# Nanobody Mutations Against a Listeria AraC Effector-Binding Domain

The surface this nanobody covers lies on an AraC effector-binding domain-containing protein from Listeria. It spans several strands and their neighboring loops, mixing nonpolar side chains with polar and charged ones.

Target sequence: MSLQSARLEEHEDLFLIGLAWQGTFTEARKGNILNVIKKMRSFLGEEFTELYGISIHNIEEGFTHYSAVLADHKPKTLPDELEWLEIPAHTYFVGKHEGKTNVEATYKEVAAEIKRRHYEPYMTANFPVFDPLPFKMEVFDLKHDINEESEFEIRIPVIQTITD

Starting nanobody: QLQLVESGGGLVQAGGSLRLSCTASGRTNEMGWFRQGPGKEREFVARIWRAGGSTYYADSVKGRFTISRDNAKNTLYLQMNSLKSEDTAVYYCAAVRYIPGFDEKSYESWGKGTRVTVSS

Modelled complex:
């Protein structure tokens, strides 16, 4: 992971259309997430340049994942497999996972750096938390194959813990 | 304009059971139940996600209440068992605008509520 690119960014509301998956960490390690990504890519035309992988750690021993693309507007109709997603404007810790390195190690360093900067991961009240980074957004360039060796931008919603 | 209509409230003896329903006018991502007891603030009861059907419960109802949904009917349910007098409240159905994990204001569509009274 390259901490040289680490920064805080304010992002506006995001609107996406995504393909959802929910399962165990074991299923994810067997490549089920890559299969969801491949399935989502098969629906996409050439105009899409980025894929958003959104992981929400709200389940014991597993998580919810969305493979999504940005959308300009909510479509009048939407196939049952796809979901309309809205992500509110928020402050993000932004970093980069370098390809061909261990993703778990990258996220461990991200969590530590967020804390060192006097921020904490944002989460809404009354949600179960099963990961130090309960909401992870990963942005992939669709011009390349997406696989276990891919690089991606990391976006973690955060709030400041110290006012001064 | 998402509309939510609750039903199934009523009077029930302590130890009894009741099932609440909420029909939404359209597709929703996350839905939840909240309640407001006499002289109290509205409090979270349970929520359920559209994807995968995962659930989360307030500690006060865990093991006694079960949230579920029927996405084909745009309908949310709350099965309430082993009811106690402290469960007496108006129960509200709510739907999330934003993806879960964000802003407390993410519940922007609310029903009018259905009253549950648990007698001892």
């Amino acid at each position: 992971m390259s901490l040289q690119s680490a920064r805080l960014e304010e992002h506006e509301d995001l609107f996406l259309i995504g393909l959802a998956w929910q399962g165990t960490f074991t299923e994810a390690r067997k490549g089920n997430i890559l299969n969801v990504i491949k399935k989502m890519r098969s629906f996409l035309g050439e105009e899409f340049t980025e894929l958003y992988g959104i992981s929400i750690h709200n389940i014991e021993e597993g998580f919810t994942h969305y493979s999504a693309v940005l959308a300009d507007h909510k479509p009048k109709t939407l196939p049952d497999e796809l979901e309309w997603l809205e992500i509110p404007a928020h402050t993000y810790f932004v970093g980069k996972h370098e390809g061909k390195t261990n993703v778990e190690a990258t996220y461990k360093e991200v969590a530590a750096e967020i804390k060192r900067r006097h921020y904490e991961p944002y989460m809404t009240a009354n949600f179960p938390v099963f990961d130090p980074l309960p909401f992870k957004m990963e942005v992939f360039d669709l011009k390349h194959d997406i696989n276990e060796e891919s690089e991606f931008e990391i976006r973690i919603p955060v709030i400041q813990t110290i006012t001064d | 304009q998402l509309q939510l209509v609750e039903s199934g409230g009523g009077l029930v003896q302590a130890g009894g059971s009741l099932r609440l329903s909420c029909t939404a006018s359209g597709r929703t991502n996350e839905m939840g139940w909240f309640r407001q007891g006499p002289g109290k603030e509205r409090e979270f009861v349970a929520r359920i996600w559209r994807a995968g059907g995962s659930t989360y419960y307030a500690d006060s109802v865990k093991g006694r209440f079960t949230i579920s949904r029927d996405n084909a009917k745009n309908t949310l349910y709350l099965q309430m068992n082993s009811l106690k007098s402290e469960d007496t409240a108006v129960y509200y159905c709510a739907a999330v605008r934003y993806i879960p994990g964000f802003d407390e204001k993410s519940y922007e569509s609310w029903g009018k509520g259905t009253r549950v009274t648990v007698s001892s």

Every statement about binding comes from a computed rating of a modelled interface, so neither structures nor outcomes are measured.

At the start, binder Ile99 lies against target Ile54, Ile56, Tyr66, Leu85, Ile87 and Phe135. Binder Trp49 and Tyr56 meet target Phe127, while binder Arg27 and Arg97 form salt bridges with target Asp80 and Glu86, respectively. All mutations are in the binder. Each mutant is made from and compared with the reference, the best design so far, which is initially the starting nanobody.

## 1. A51S and S54N

What follows when two small side chains grow slightly?

Prediction: A51S with S54N is expected to reduce affinity. In the reference, Ala51 grazes target Ala20, Gln22 and Glu83, and Ser54 hydrogen-bonds to target Gln22 and Asn58. The mutant cannot be placed reliably, so disruption of those bonds is only a possibility.

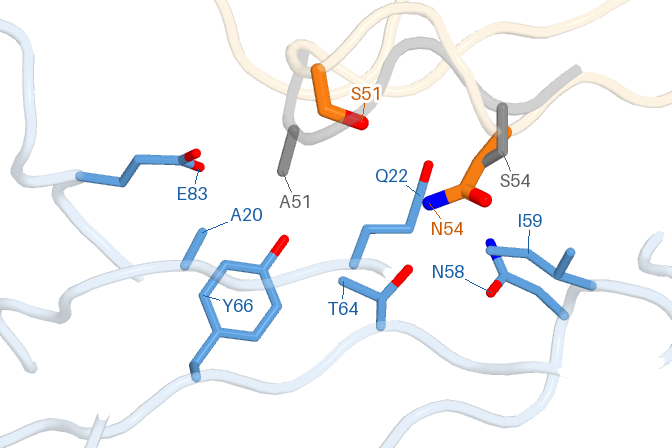
A51S and S54N, overlaid on the reference pose near target Ala20, Gln22 and Asn58, with old side chains gray, new ones orange and target residues blue. Dashes in these pictures mark polar contacts in a single prediction; the text goes by what most predictions agree on, which may be fewer bonds.

## 2. P100I and F102N

How does the binder respond to isoleucine for proline and an amide for a nearby ring?

Prediction: P100I with F102N is predicted to strengthen binding, and this mutant becomes the reference. Previously, Pro100 touched target Phe127, and Phe102 covered a patch including target Ile87, His90, Tyr122 and Phe135. In a shifted pose, Ile100 takes over those four residues, while Asn102 meets target Pro88 and hydrogen-bonds to the Ala89 backbone. Isoleucine plausibly suits this largely nonpolar patch, though neither mutation is tested alone.

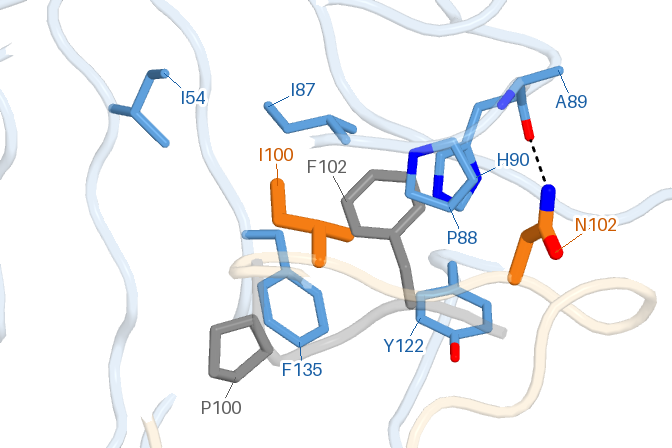
P100I and F102N beside target Ile87, Pro88, Ala89, His90, Tyr122 and Phe135.

## 3. W49M and Y56R

What happens when two aromatic residues become long, flexible ones?

Prediction: With W49M and Y56R, the nanobody is less likely to bind, by the model. Trp49 rested on target Gln22, Ile56 and Thr64 and hydrogen-bonded to Tyr66; the pose moves, and Met49 meets target Phe127 instead. Tyr56 lay against target Pro128 and Phe130, whereas Arg56 finds no lasting partner. Lost aromatic surface may explain the decline.

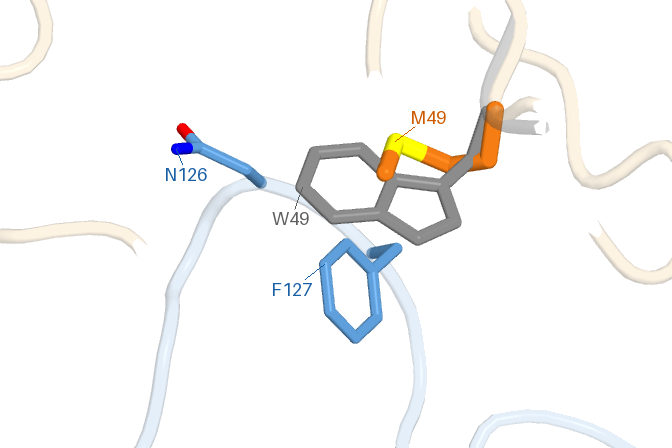
W49M near target Asn126 and Phe127, with the reference binder overlaid on the new pose.

## 4. W49Y and Y98N

What is the effect of a smaller ring at 49 and an amide at 98?

Prediction: W49Y and Y98N are predicted to destabilize the complex greatly. No dependable pose emerges. Tyrosine may not reproduce the fit of Trp49 against target Gln22, Ile56 and Thor64, and asparagine offers less surface than Tyr98 to target Glu86 and Pro88.

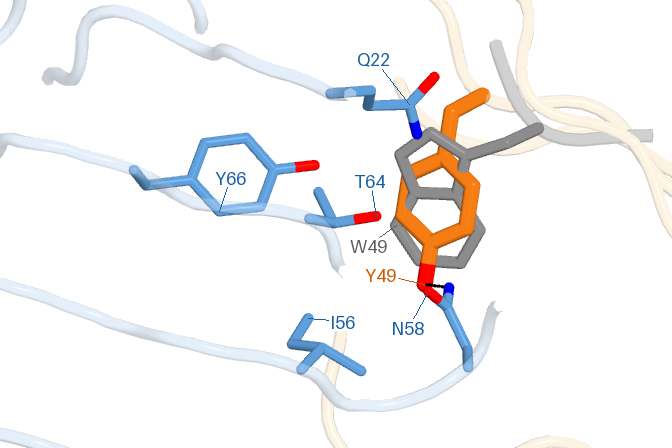
W49Y among target Gln22, Ile56, Asn58, Thr64 and Tyr66.

## 5. W49S and Y107W

How does removing one tryptophan and adding another turn out?

Prediction: A large loss of affinity is expected from W49S with Y107W. Serine lacks the ring that Trp49 laid on the target's strands, and tryptophan adds bulk where Tyr107 touched target Thr124 and Phe127. Either could matter, but the mutant's placement is too uncertain to tell.

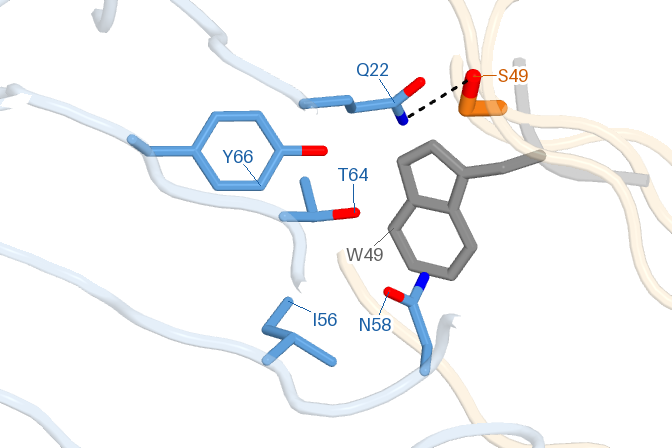
W49S with target Gln22, Ile56, Thr64 and Tyr66.

## 6. A51F and S54D

What do a ring and a negative charge do beside target Gln22?

Prediction: A51F with S54D is predicted to be very harmful. Both Ala51 and Ser54 hydrogen-bonded to target Gln22 through their backbones. Such a close approach may leave little room for phenylalanine or a carboxylate, although there is no trustworthy pose to confirm this.

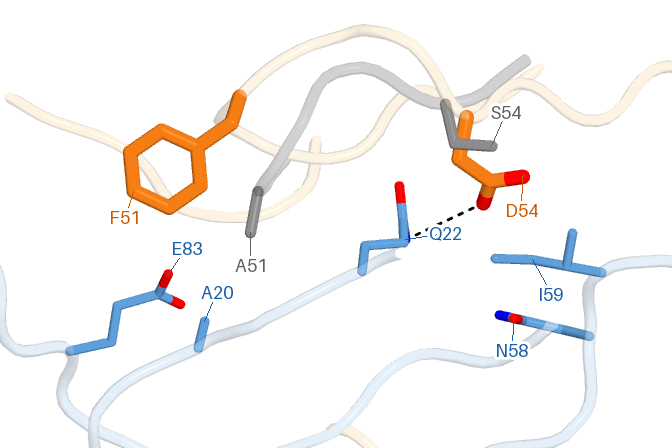
A51F and S54D near target Ala20, Gln22, Asn58 and Glu83.

## 7. R27K and S54P

What comes of exchanging one positive residue for another and adding a proline?

Prediction: R27K with S54P is expected to enhance affinity greatly, and both mutations enter the reference. Arg27 had a salt bridge with target Glu83, while Lys27 only brushes target Asp80. Pro54 trades serine's contact with target Gln22 for one with Ile59. As the pose shifts, binder Arg50 pairs with target Glu83 and binder Tyr56 hydrogen-bonds to target Asn58. The mutated residues' own contacts do not explain so large a gain, which may come from this rearrangement.

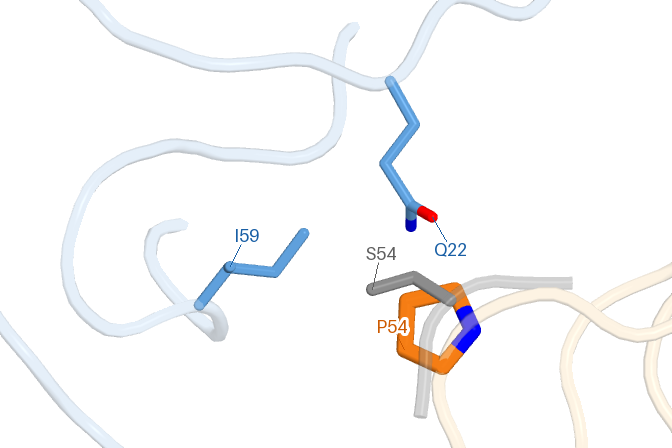
S54P beside target Gln22 and Ile59.

## 8. Y56V and D103S

How does the nanobody fare with valine for a ring and serine for an acid?

Prediction: Y56V and D103S are predicted to weaken binding sharply. Tyr56 hydrogen-bonded to target Asn58 and leaned on Pro128; Val56 touches only target Phe127. Position 103 hardly meets the target in either form, so the lost tyrosine is the likelier cause, though it is not isolated.

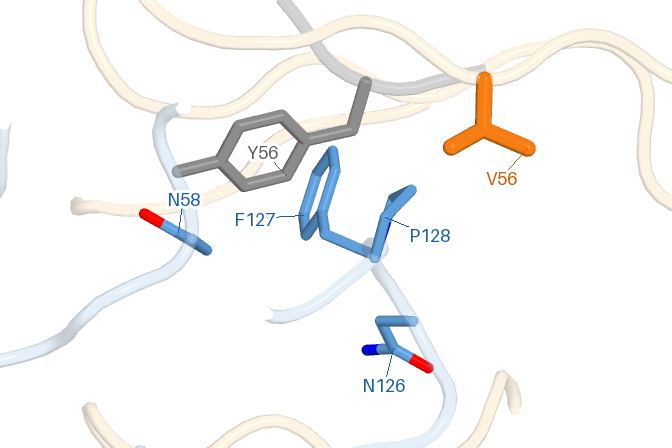
Y56V with target Asn58, Asn126, Phe127 and Pro128.

## 9. Y98F and N102T

What results from dropping a hydroxyl at 98 and placing threonine at 102?

Prediction: By the model, Y98F with N102T is far less likely to bind. Phenylalanine cannot make Tyr98's hydrogen bond to target Asp13, and threonine may miss the target Asn126 backbone that Asn102 now bonds to. Both ideas are inferences, since the mutant has no settled pose.

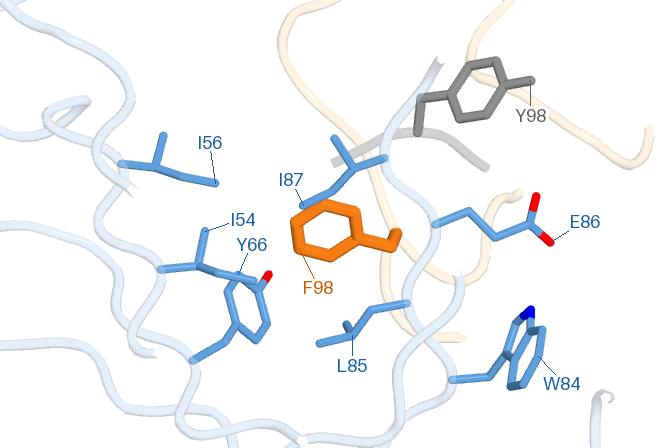
Y98F, overlaid on the reference pose near target Trp84, Leu85, Glu86 and Ile87.

## 10. P54R and D103L

What happens when the binder gains an arginine and exchanges an acid for leucine?

Prediction: P54R with D103L is expected to reduce affinity substantially. Pro54 sat against target Ile59, and Asp103 only skimmed target Thr124. Arginine may be too long for its site, but without a reliable structure the cause stays open.

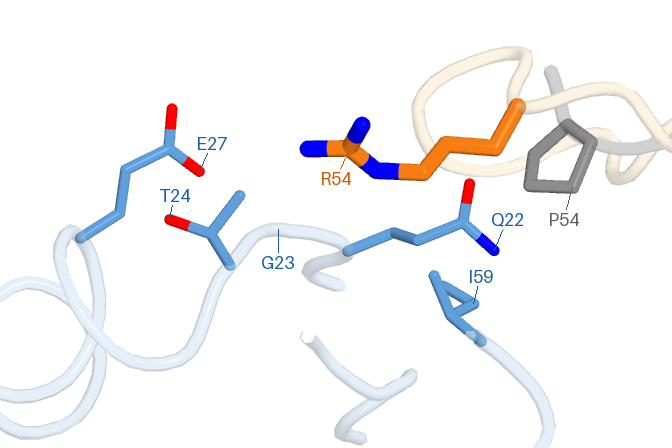
P54R near target Gln22, Thr24, Glu27 and Ile59.

## 11. Y98M and I99S

How do methionine and serine serve along the target strand carrying Glu86?

Prediction: Y98M and I99S are predicted to destabilize the complex severely. Ile99 nestled against target Ile56, Tyr66, Leu85 and Ile87, its backbone bonded to that of Glu86. The mutant's position is unresolved, but serine probably leaves this nonpolar patch uncovered, and methionine lacks Tyr98's hydroxyl for target Asp13.

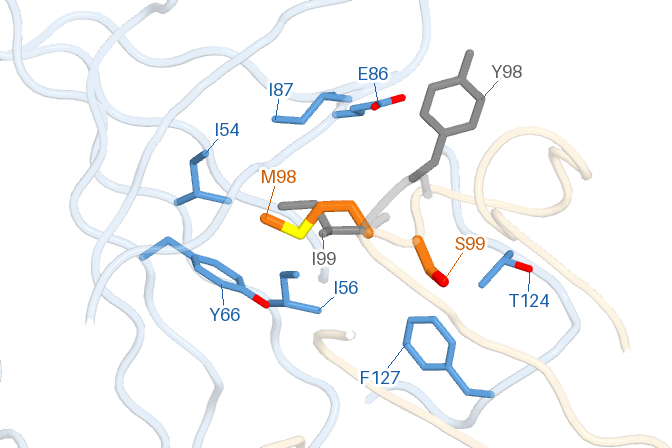
Y98M and I99S with target Ile56, Tyr66, Glu86 and Ile87.

## 12. Y98F and I99F

What if both of those positions become phenylalanine?

Prediction: Much weaker binding is predicted for Y98F with I99F, and no credible pose is found. Position 99 stays nonpolar, but a ring may fit poorly where isoleucine met target Leu85 and Ile87. The hydroxyl that bonded to target Asp13 is also missing again.

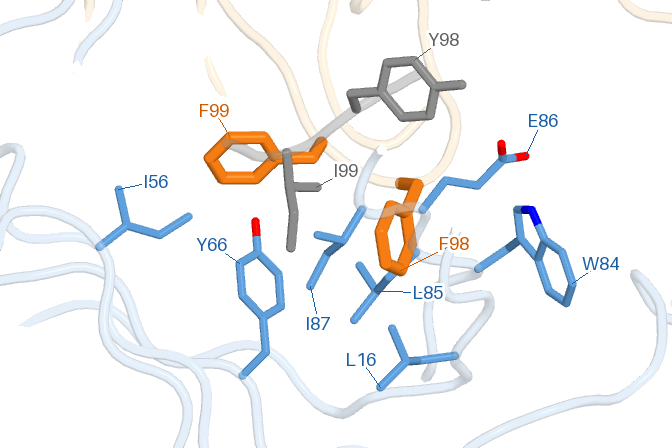
Y98F and I99F, overlaid on the reference pose near target Ile56, Tyr66, Leu85 and Ile87.

## 13. W49K and I100Y

What do a positive charge at 49 and a phenol ring at 100 bring?

Prediction: W49K with I100Y is predicted to be strongly harmful. Lys49 hydrogen-bonds to target Tyr66 and forms a salt bridge with Glu83, replacing Trp49's packing against target Ala20, Gln22 and Thor64. Tyr100 keeps target Phe135 and adds Ile56, but loses Ile87, Pro88 and Pro157. The new polar bonds apparently do not repay the lost packing.

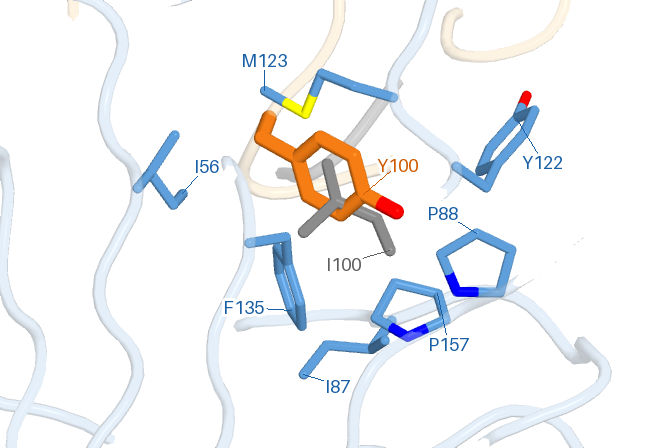
I100Y among target Ile56, Ile87, Pro88, Phe135 and Pro157.

## 14. Y98V and N102Y

How does the binder respond when tyrosine leaves position 98 and appears at 102?

Prediction: Y98V and N102Y make binding much less likely, by the model. Valine is probably too short to span target Asp13, Glu86, Ile87 and Pro88 as Tyr98 did, and Tyr102 could crowd the target loop at Asn126. The new contacts cannot be assigned with confidence.

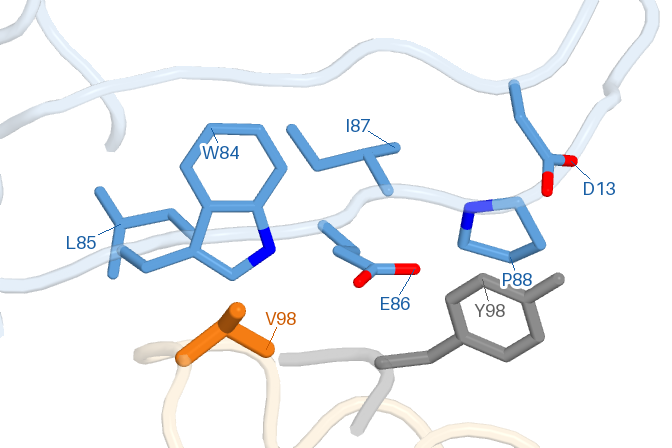
Y98V, overlaid on the reference pose near target Asp13, Glu86, Ile87 and Pro88.

## 15. E30D and P54S

What follows from shortening an acid and returning serine to position 54?

Prediction: E30D with P54S is predicted to stabilize the complex, giving a new reference. Ser54 exchanges proline's contact with target Ile59 for hydrogen bonds to Gln22 and Asn58. Elsewhere, binder Trp49 moves onto target Phe127 and Pro128, and binder Lys27 gains a bond to the target Leu82 backbone. Residue 30 just grazes target Tyr66 before and after, so serine seems the likelier contributor, though the two are not separated.

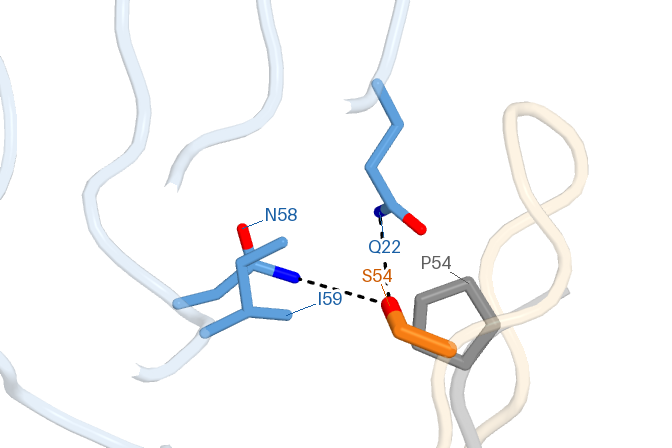
P54S beside target Gln22, Asn58 and Ile59.

## 16. K27D and Y98R

What is the effect of reversing the charge at 27 and adding a positive one at 98?

Prediction: K27D with Y98R is expected to reduce affinity markedly. Lys27 hydrogen-bonded to the backbones of target Asp80 and Leu82, whereas Asp27 sits near Asp80 and probably repels it. Arg98 retains only target Pro88 among tyrosine's partners, and binder Arg97 loses its salt bridge to target Asp13.

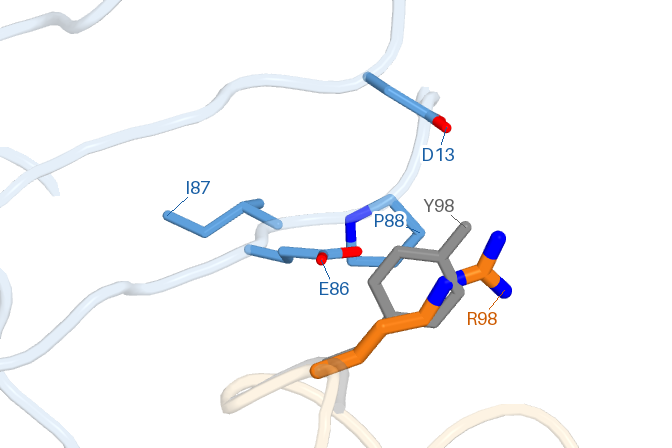
Y98R with target Asp13, Glu86, Ile87 and Pro88.

## 17. K27V and Y98E

What if the same positions take valine and glutamate?

Prediction: K27V with Y98E is predicted to weaken binding. Val27 lacks lysine's hydrogen bonds and scarcely reaches target Asp80. Glu98 keeps only target Pro88, and the bridge from binder Arg97 to target Asp13 is lost again. The decline is smaller than with K27D and Y98R, perhaps because valine avoids charge repulsion.

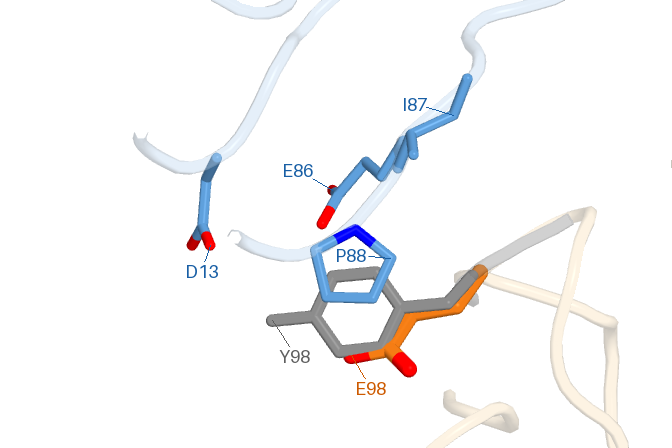
Y98E with target Asp13, Glu86, Ile87 and Pro88.

## 18. W49M and R97H

How does methionine at 49 combine with histidine at 97?

Prediction: W49M and R97H are predicted to be highly harmful. Trp49 lay against target Asn58, Phe127 and Pro128, while Met49 touches only target Thr64. Arg97's salt bridges with target Asp13 and Glu86 give way to a hydrogen bond from His97 to Glu86. Shorter and mostly neutral, histidine probably suits this acidic pair less well.

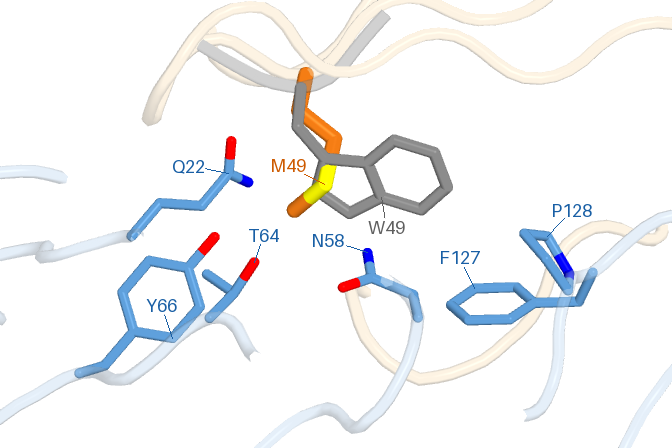
W49M among target Asn58, Thr64, Phe127 and Pro128.

## The best design and what the target favors

Mutant 15 ranks highest and is predicted to bind far more strongly than the start. It carries R27K, E30D, P100I and F102N, with position 54 back at serine.

Its sequence: QLQLVESGGGLVQAGGSLRLSCTASGKTNDMGWFRQGPGKEREFVARIWRAGGSTYYADSVKGRFTISRDNAKNTLYLQMNSLKSEDTAVYYCAAVRYIIGNDEKSYESWGKGTRVTVSS

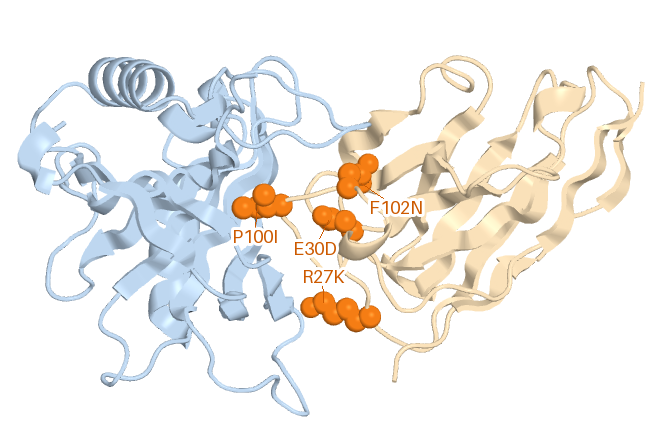
The whole final complex, with the target pale blue, the binder pale orange and the side chains that differ from the start as orange spheres.

The predictions favor a binder loop that pairs with the target's backbone at Glu86 and matches the chemistry around it. Binder Arg97 supplies positive charge to target Asp13 and Glu86, and binder Tyr98 offers a ring for packing and a hydroxyl for Asp13. Binder Ile99 and Ile100 cover the nonpolar surface around target Ile87 with branched side chains, while the polar Asn102 bonds to the target loop at Thr124 and Asn126.

Beyond that loop, they favor aromatic Trp49 and Tyr56 against target Phe127 and Pro128, small Ala51 and Ser54 beside target Gln22, and positive Lys27 and Arg50 facing target Asp80 and Glu83.

They disfavor replacing binder Trp49, Tyr56, Arg97, Tyr98 or Ile99, putting bulky or charged residues at 51 and 54, and placing an acid at 27. Because every mutant changes two positions, each single-residue preference remains an inference.